Interviewer: This site on the UPF0178 protein XCC2288, from Xanthomonas campestris pv. campestris, mixes nonpolar side chains with exposed backbone, so a binder must cover greasy patches without stranding polar groups. Our binder is a nanobody, numbered sequentially rather than by an antibody scheme.

The target sequence is: MNTPLPPGLAQIWVDADACPAVIRDILFRAAQRTGIPVTLVANHFLRTPTLAHVRALQVPGGPDAADDAIAERVNAGDLVVTQDIPLAARVLERGAAAVSPRGEPFSSDSIAERLSVRGFLEELRGAGVATGGPPALHARDRQAFAAQLDRWLARQSARS

The starting nanobody is: EVQLLESGGGEVQPGGSLRLSCAASGFTLSSYLMSWYRQAPGKQREWVSVIYAGGITRYAESVKGRFTISRDNAKNTLYLQMSSLRAEDTAVYYCAKADFGGPDPYQYWGQGTLVTVKP

The two are predicted to dock like this:
């Protein structure tokens, strides 16, 4: 009998399109170590390792289908890994945490700032100015993500 | 076959203590997310506590500081130590095993054990 996890049970949701393989590996090791479930969500097939507590959720539909699936399923206390600012805003409203694959946490304050920068970059592209993409992930980005994940994991423990 | 058998329920006065047990068979308990839930008469089943395979524990705010989830891996048994019990803790308590190996997560449930906190 399929029953969704109730509120208060922490798990990790991953916007798989936004999450590089090296960051997914960090999440897989954390799931293996802790047993906290990690769900990779995409609108296409994902290969995942055969690991306890790691699964893929393929949702049919357009490019926003994975974001919608996460926002509909996330509970207070969950962690969402994404670069998508509108998704981060939605999950924060549900009481979840959100972090980018580069280890940058989202907050209500930072979302407004990030949307303003994004809109400015879109205006530059419309005017024909090359804005460049984000730089490739470096070891510092992986370390920053691992640190944020470890901070969230520590908050899941009722320190006794 | 997965089986979960709760025991240890009973009547207790306010401020009292009980320890619930959940004997598991058909799987290795320490390899899975294990939870306690409760259902008071006329109310929806609510989450109480979880222990993850790696040993992290979490509690509902209403029981934090009063209840302790634990396990004995040699006995394949989950426990809930309840203290400072209150009338609102009166409920049927259920043990649950989560399974994330399939396309949809699901939970296996025990039949429950009744805890009554007398007024």
């Amino acid at each position: 009998m399929n029953t969704p996890l109730p509120p208060g049970l922490a798990q990790i949701w991953v916007d798989a399109d936004a999450c590089p393989a090296v960051i997914r590996d960090i999440l897989f090791r954390a799931a293996q170590r802790t047993g906290i479930p990690v769900t990779l969500v995409a609108n296409h097939f994902l290969r995942t390792p055969t690991l306890a507590h790691v699964r893929a959720l393929q949702v049919p539909g357009g490019p926003d289908a994975a974001d919608d699936a996460i926002a509909e399923r996330v509970n207070a206390g969950d962690l969402v890994v994404t670069q998508d600012i509108p998704l981060a805003a939605r999950v924060l409203e549900r009481g979840a945490a959100a972090v980018s694959p580069r280890g940058e946490p989202f907050s209500s304050d930072s979302i407004a700032e990030r949307l303003s920068v994004r809109g400015f970059l879109e205006e530059l592209r419309g005017a024909g100015v090359a804005t460049g993409g984000p730089p490739a992930l470096h070891a510092r980005d992986r370390q920053a993500f691992a640190a944020q994940l470890d901070r969230w994991l520590a908050r899941q423990s009722a320190r006794s | 076959e997965v089986q979960l058998l709760e025991s240890g329920g009973g009547e207790v006065q306010p401020g009292g203590s009980l320890r619930l047990s959940c004997a598991a068979s058909g799987f290795t308990l320490s390899s899975y997310l294990m939870s306690w839930y409760r259902q008071a008469p006329g109310k929806q089943r609510e989450w109480v506590s979880v222990i993850y395979a790696g040993g992290i524990t979490r509690y509902a705010e209403s029981v934090k500081g009063r209840f302790t989830i634990s396990r004995d891996n040699a006995k394949n048994t989950l426990y809930l130590q309840m203290s400072s019990l209150r009338a609102e803790d009166t409920a049927v308590y259920y043990c649950a095993k989560a399974d994330f190996g399939g396309p949809d997560p699901y939970q296996y449930w025990g039949q429950g054990t009744l805890v009554t906190v007398k007024p």

What stands behind the comparisons?

Designer: Structures and binding changes alike are computed, not measured, and reflect how a predictive model judges each variant's interface.

Interviewer: What happens with Ser31→Met/Phe100→Tyr, in the binder's CDR1 and CDR3 loops?

Designer: Predicted affinity is essentially unchanged, so the starting design stays. Met31 keeps serine's hydrogen bond to target His53, which uses the binder's backbone. Tyr100 rests against target Leu5 and Pro37 as phenylalanine does, but loses the packing against His53.

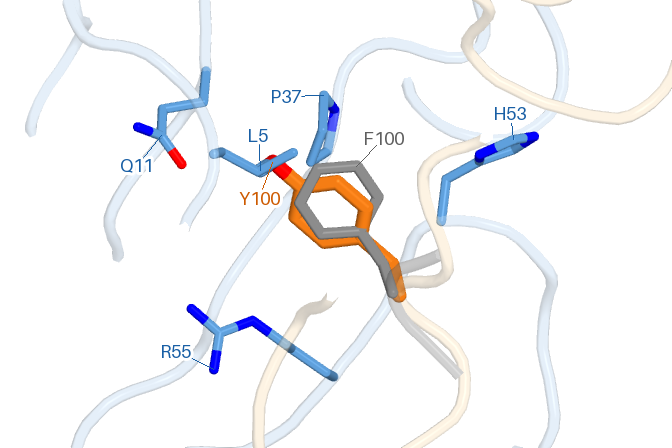
Phe100→Tyr near target Leu5, Pro37 and His53, with the old side chain gray, the new one orange and target residues blue. The close-ups each come from a single predicted structure, whose polar contacts are dashed; the description keeps to bonds found in a majority of the models.

Interviewer: And Asp104→Pro/Gln107→Ala, both in CDR3?

Designer: The predicted effect is neutral, and neither is kept. Asp104's hydrogen bond to target Asn2 disappears, as does Gln107's glancing contact with target Met1 and Pro4. Neither replacement holds a steady contact, suggesting the original side chains contribute little.

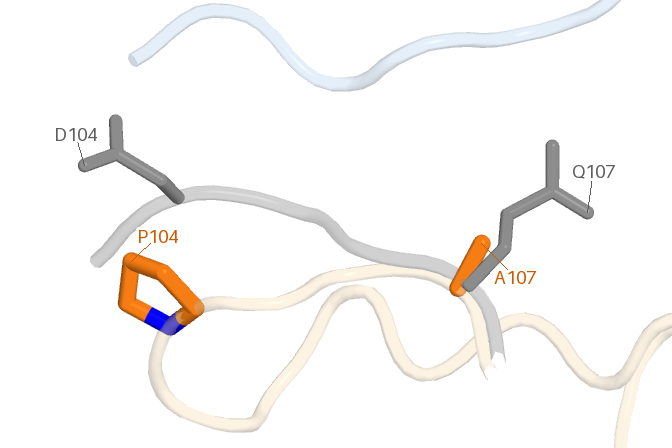
Asp104→Pro/Gln107→Ala, with the old binder overlaid on the new pose.

Interviewer: What about Asp104→Asn alone?

Designer: It performs on a par with the start in silico and is set aside. The neutral amide gives up the bond to target Asn2 and only brushes target Arg55 and Arg73. The negative charge seems dispensable.

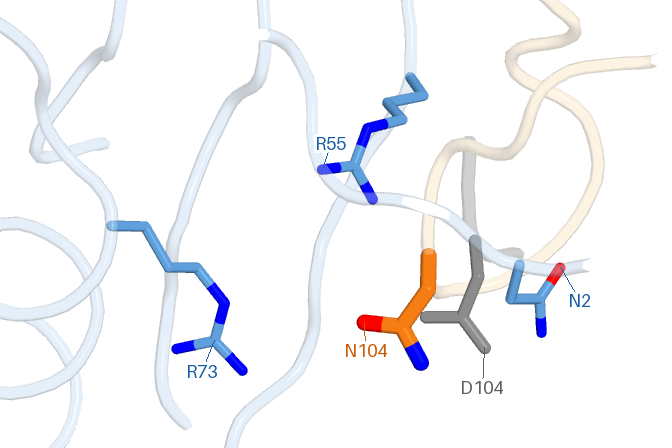
Asp104→Asn with target Asn2, Arg55 and Arg73.

Interviewer: How does Tyr32→Gln/Gln107→Leu fare, spanning CDR1 and CDR3?

Designer: It slightly underperforms in silico and is dropped. Before and after, position 32 merely grazes target His53, and position 107 the target's N-terminus. Such faint contacts don't explain the decline.

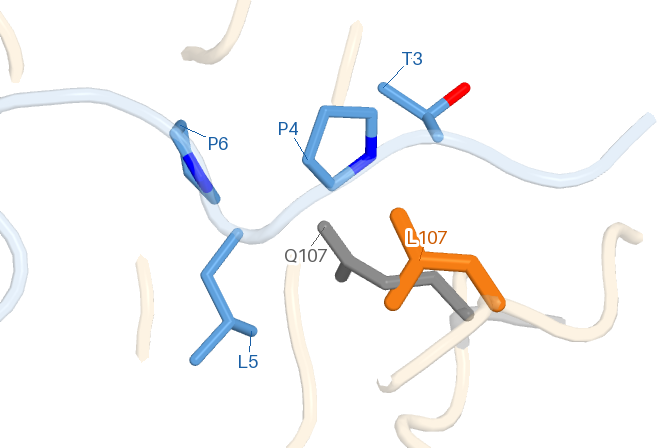
Gln107→Leu beside target Thr3, Pro4, Leu5 and Pro6.

Interviewer: And Thr57→Ser, in CDR2?

Designer: Predicted binding hardly moves, so threonine stays. Removing the methyl group exchanges a marginal contact with target Gln156 for one with target Arg159, as suits a peripheral position.

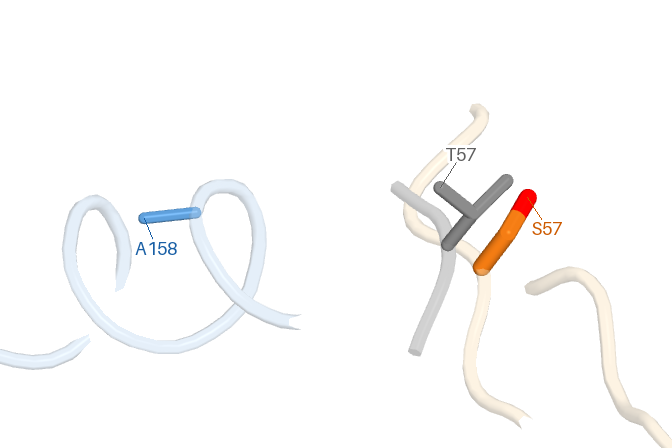
Thr57→Ser near target Ala158.

Interviewer: What does the neighboring mutation, Arg58→Gln, do?

Designer: This variant is predicted to bind slightly more tightly and becomes the best design so far. Arginine lies against target Ala10 and hydrogen-bonds to the target's Gly8 backbone and Gln156. Glutamine keeps the Gln156 bond and bonds to the Ala10 backbone instead. A shorter, neutral amide that both donates and accepts hydrogen bonds may fit this spot better.

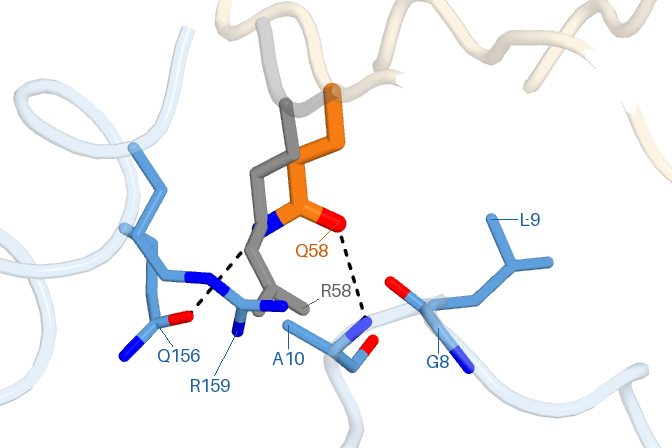
Arg58→Gln among target Gly8, Ala10, Gln156 and Arg159.

Interviewer: On that background, what about Pro103→Gln/Asp104→Asn in CDR3?

Designer: Predicted affinity is slightly higher, and both carry forward. Pro103 only skims the target in the preceding design, whereas Gln103 hydrogen-bonds through its backbone to target Arg55 and also bonds to the backbone of the target's Gln58. Position 104 stays loosely near target Asn2. The contacts point toward Gln103, but this variant doesn't separate the mutations.

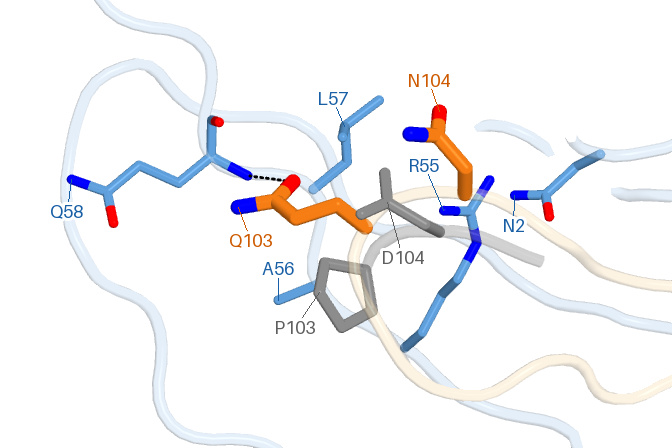
Pro103→Gln/Asp104→Asn near target Asn2, Arg55 and Gln58, with the old binder overlaid on the new pose.

Interviewer: Back in the binder's CDR2, what about Gln58→Tyr?

Designer: It is computed to be unfavorable, so glutamine stays. Tyrosine retains a bond to the target's Gln156 backbone, adds one to that side chain and leans on target Arg159. However, binder Leu33 and Tyr52 both lose contact with target Pro37. The bulky ring may gain local contacts by unsettling the neighboring packing.

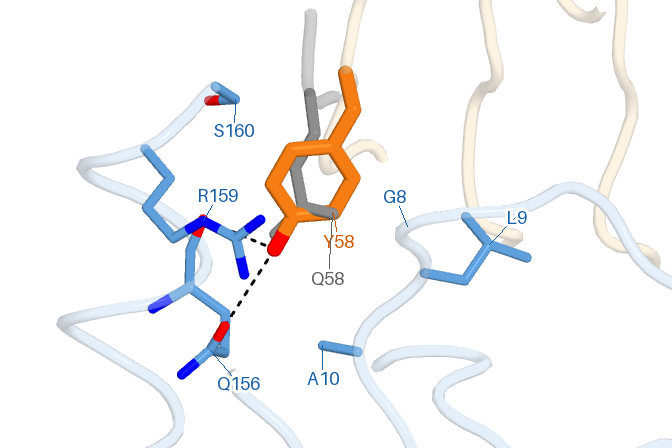
Binder Gln58→Tyr among target Ala10, Gln156 and Arg159.

Interviewer: And Ile56→Ser/Gln58→Asp, in the same loop?

Designer: Predicted affinity is far lower, and the pair is discarded. Beforehand, Ile56 lightly contacts target Thr34, Ile36, Gln156 and Ser157, while binder Gln58 bonds to the Gln156 backbone. Afterward, the binder cannot be placed reliably. Losing nonpolar bulk or swapping a hydrogen-bond donor for a charge could matter, but no dependable contacts distinguish these explanations.

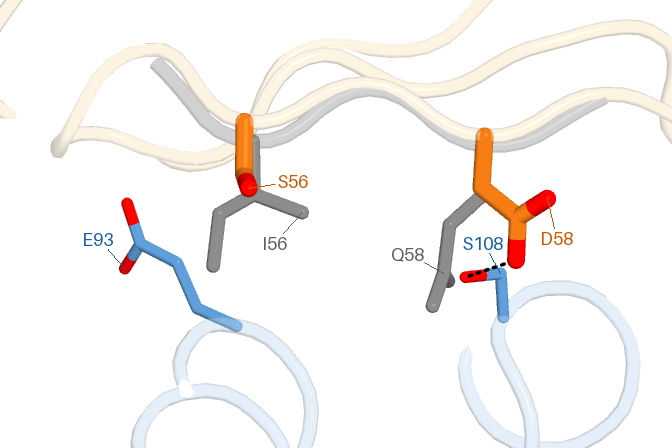
Ile56→Ser/Gln58→Asp with target Glu93 and Ser108, the old binder overlaid on the new pose.

Interviewer: What comes of Leu33→Trp, in CDR1?

Designer: The variant is predicted to bind far more weakly, so leucine remains. Leu33 nestles against target Leu9 and Pro37, and with tryptophan no trustworthy arrangement emerges. The likely reason is size: both side chains are hydrophobic, but the indole may not fit.

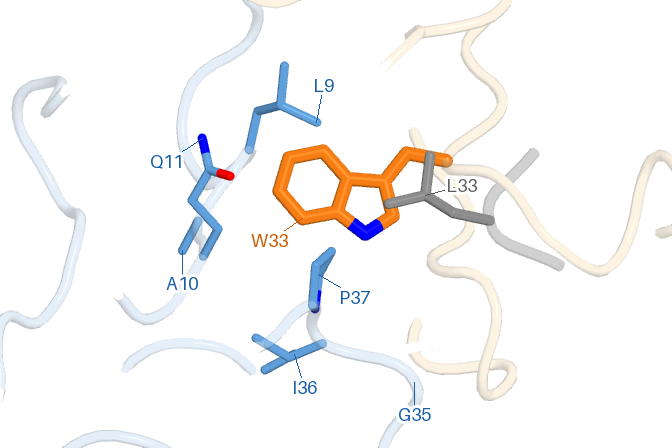
Leu33→Trp with target Leu9, Ile36 and Pro37.

Interviewer: How about Gln58→Arg/Gln103→Asp in the binder?

Designer: It underperforms the best design so far in silico and isn't kept. Arg58 recovers its bonds to target Gly8 and Gln156 but sits near target Arg159, where like charges may repel. Asp103 keeps the backbone bond to target Arg55 and touches target Leu57, yet loses the bond to the target's Gln58. Either mutation could contribute.

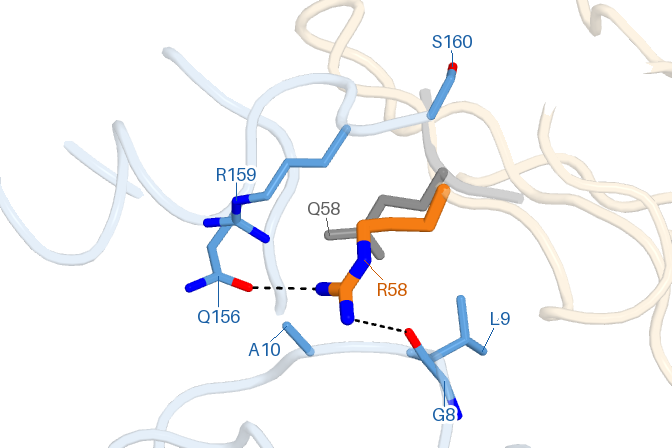
Binder Gln58→Arg near target Gly8, Gln156 and Arg159.

Interviewer: And Pro105→Ile/Gln107→His, in CDR3?

Designer: The predicted effect is clearly positive, making this the best design so far. Ile105 keeps proline's contact with target Arg55, adds target Leu5, and hydrogen-bonds through its backbone to target Asn2 and the Thr3 backbone. Where Gln107 scarcely engages, His107 lies against target Thr3 and bonds to the backbones of target Met1 and Thr3. Replacing proline frees a backbone NH, which may help CDR3 pair with the target's N-terminus, though the gain belongs to both mutations together.

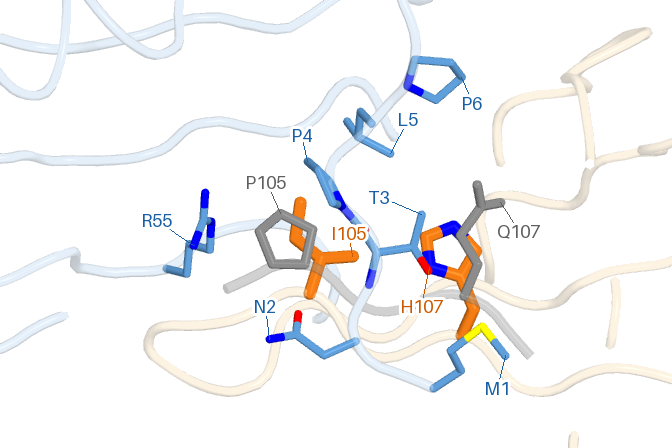
Pro105→Ile/Gln107→His alongside target Met1 through Pro6 and Arg55.

Interviewer: What does Tyr32→Glu/Phe100→Met do from there?

Designer: Predicted affinity stays about level, and neither is adopted. Glu32 loses tyrosine's packing against target Ala52 and only grazes target His53. Met100 loses phenylalanine's His53 contact but still covers target Leu5 and Pro37, so nonpolar bulk may matter more there than an aromatic ring.

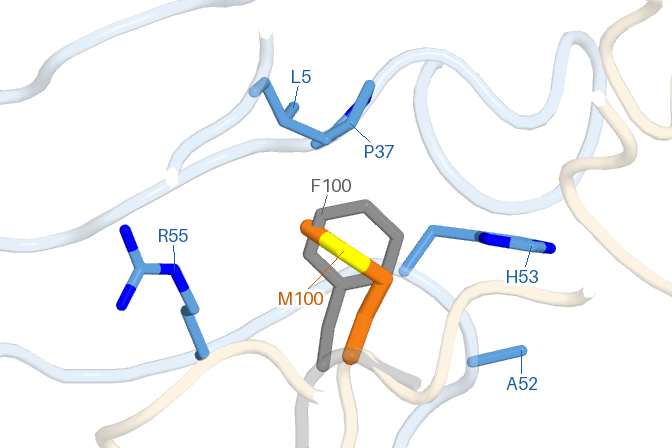
Phe100→Met near target Leu5, Pro37 and His53.

Interviewer: And His107→Val by itself?

Designer: The predicted effect is negative, so histidine stays. Valine loses the bonds to target Met1 and Thr3, leaving only a faint touch on Thr3. This supports a contribution from His107 itself. Even its backbone-to-backbone bond goes, suggesting that the side chain helps position the loop.

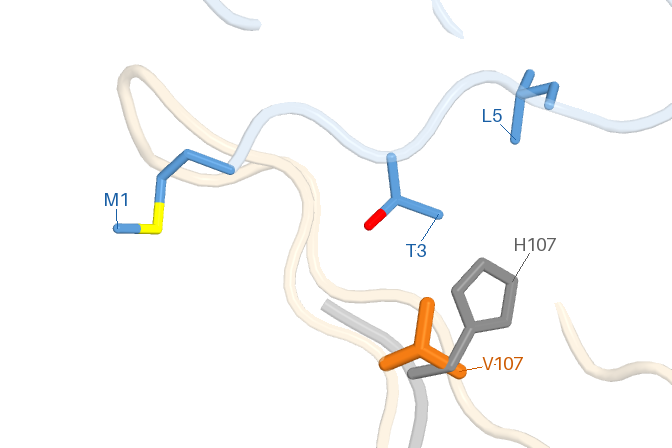
His107→Val beside target Met1, Thr3 and Leu5.

Interviewer: What about Ser31→Leu/Tyr32→Trp, in CDR1?

Designer: It is computed to be roughly neutral and isn't carried forward. Leu31 turns serine's light contact with target His53 into a backbone hydrogen bond, while binder Leu33 loses its own bond to that residue. Trp32 meets target Ala52 as tyrosine does, so the extra bulk seems to add little.

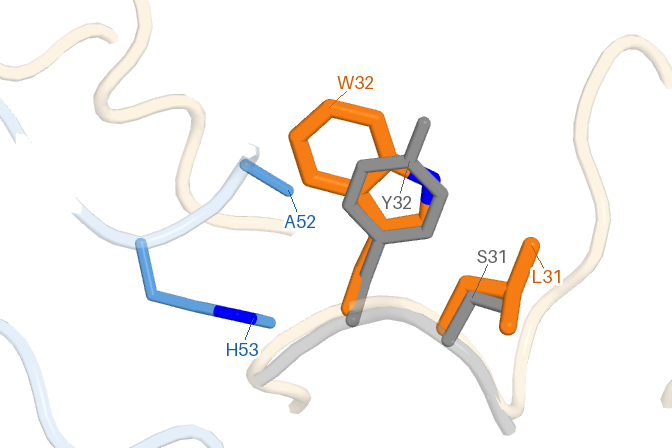
Ser31→Leu/Tyr32→Trp near target Ala52 and His53.

Interviewer: Which design comes out best overall?

Designer: The one carrying Arg58→Gln/Pro103→Gln/Asp104→Asn/Pro105→Ile/Gln107→His. It is predicted to bind far more tightly than the start, with a confidently modelled interface.

Its sequence is: EVQLLESGGGEVQPGGSLRLSCAASGFTLSSYLMSWYRQAPGKQREWVSVIYAGGITQYAESVKGRFTISRDNAKNTLYLQMSSLRAEDTAVYYCAKADFGGQNIYHYWGQGTLVTVKP

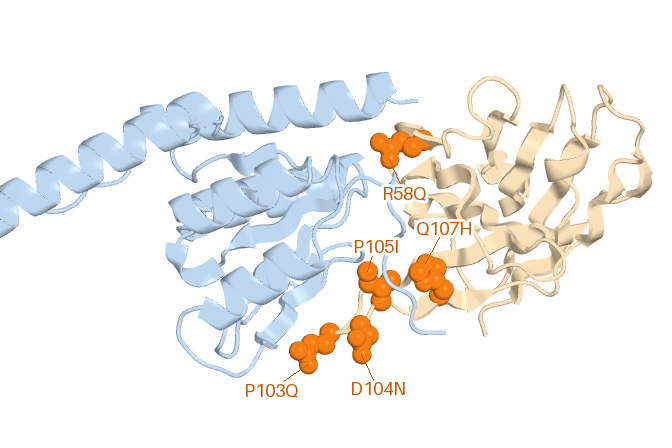
The whole final complex, with the target pale blue, the binder pale orange and side chains that differ from the start as orange spheres.

Interviewer: So what does this target want from a binder?

Designer: The predictions favor a snug nonpolar center bordered by hydrogen bonds to the target's backbone. Binder Leu33, Tyr37, Trp47, Val50, Tyr52 and Phe100 together cover target Leu5, Pro6, Leu9 and Pro37, while binder Gly54 pairs with the backbone of target Thr34. Leucine suits binder position 33, and position 100 appears to accept an aromatic ring or methionine.

Around that center, they favor a neutral amide at binder position 58, glutamine at 103 beside the target's strand, and Ile105 with His107 along the target's N-terminus. Binder positions 31, 32, 57 and 104 look more forgiving.

They argue against tryptophan at 33, tyrosine or arginine at 58, serine at 56 combined with aspartate at 58, and valine at 107.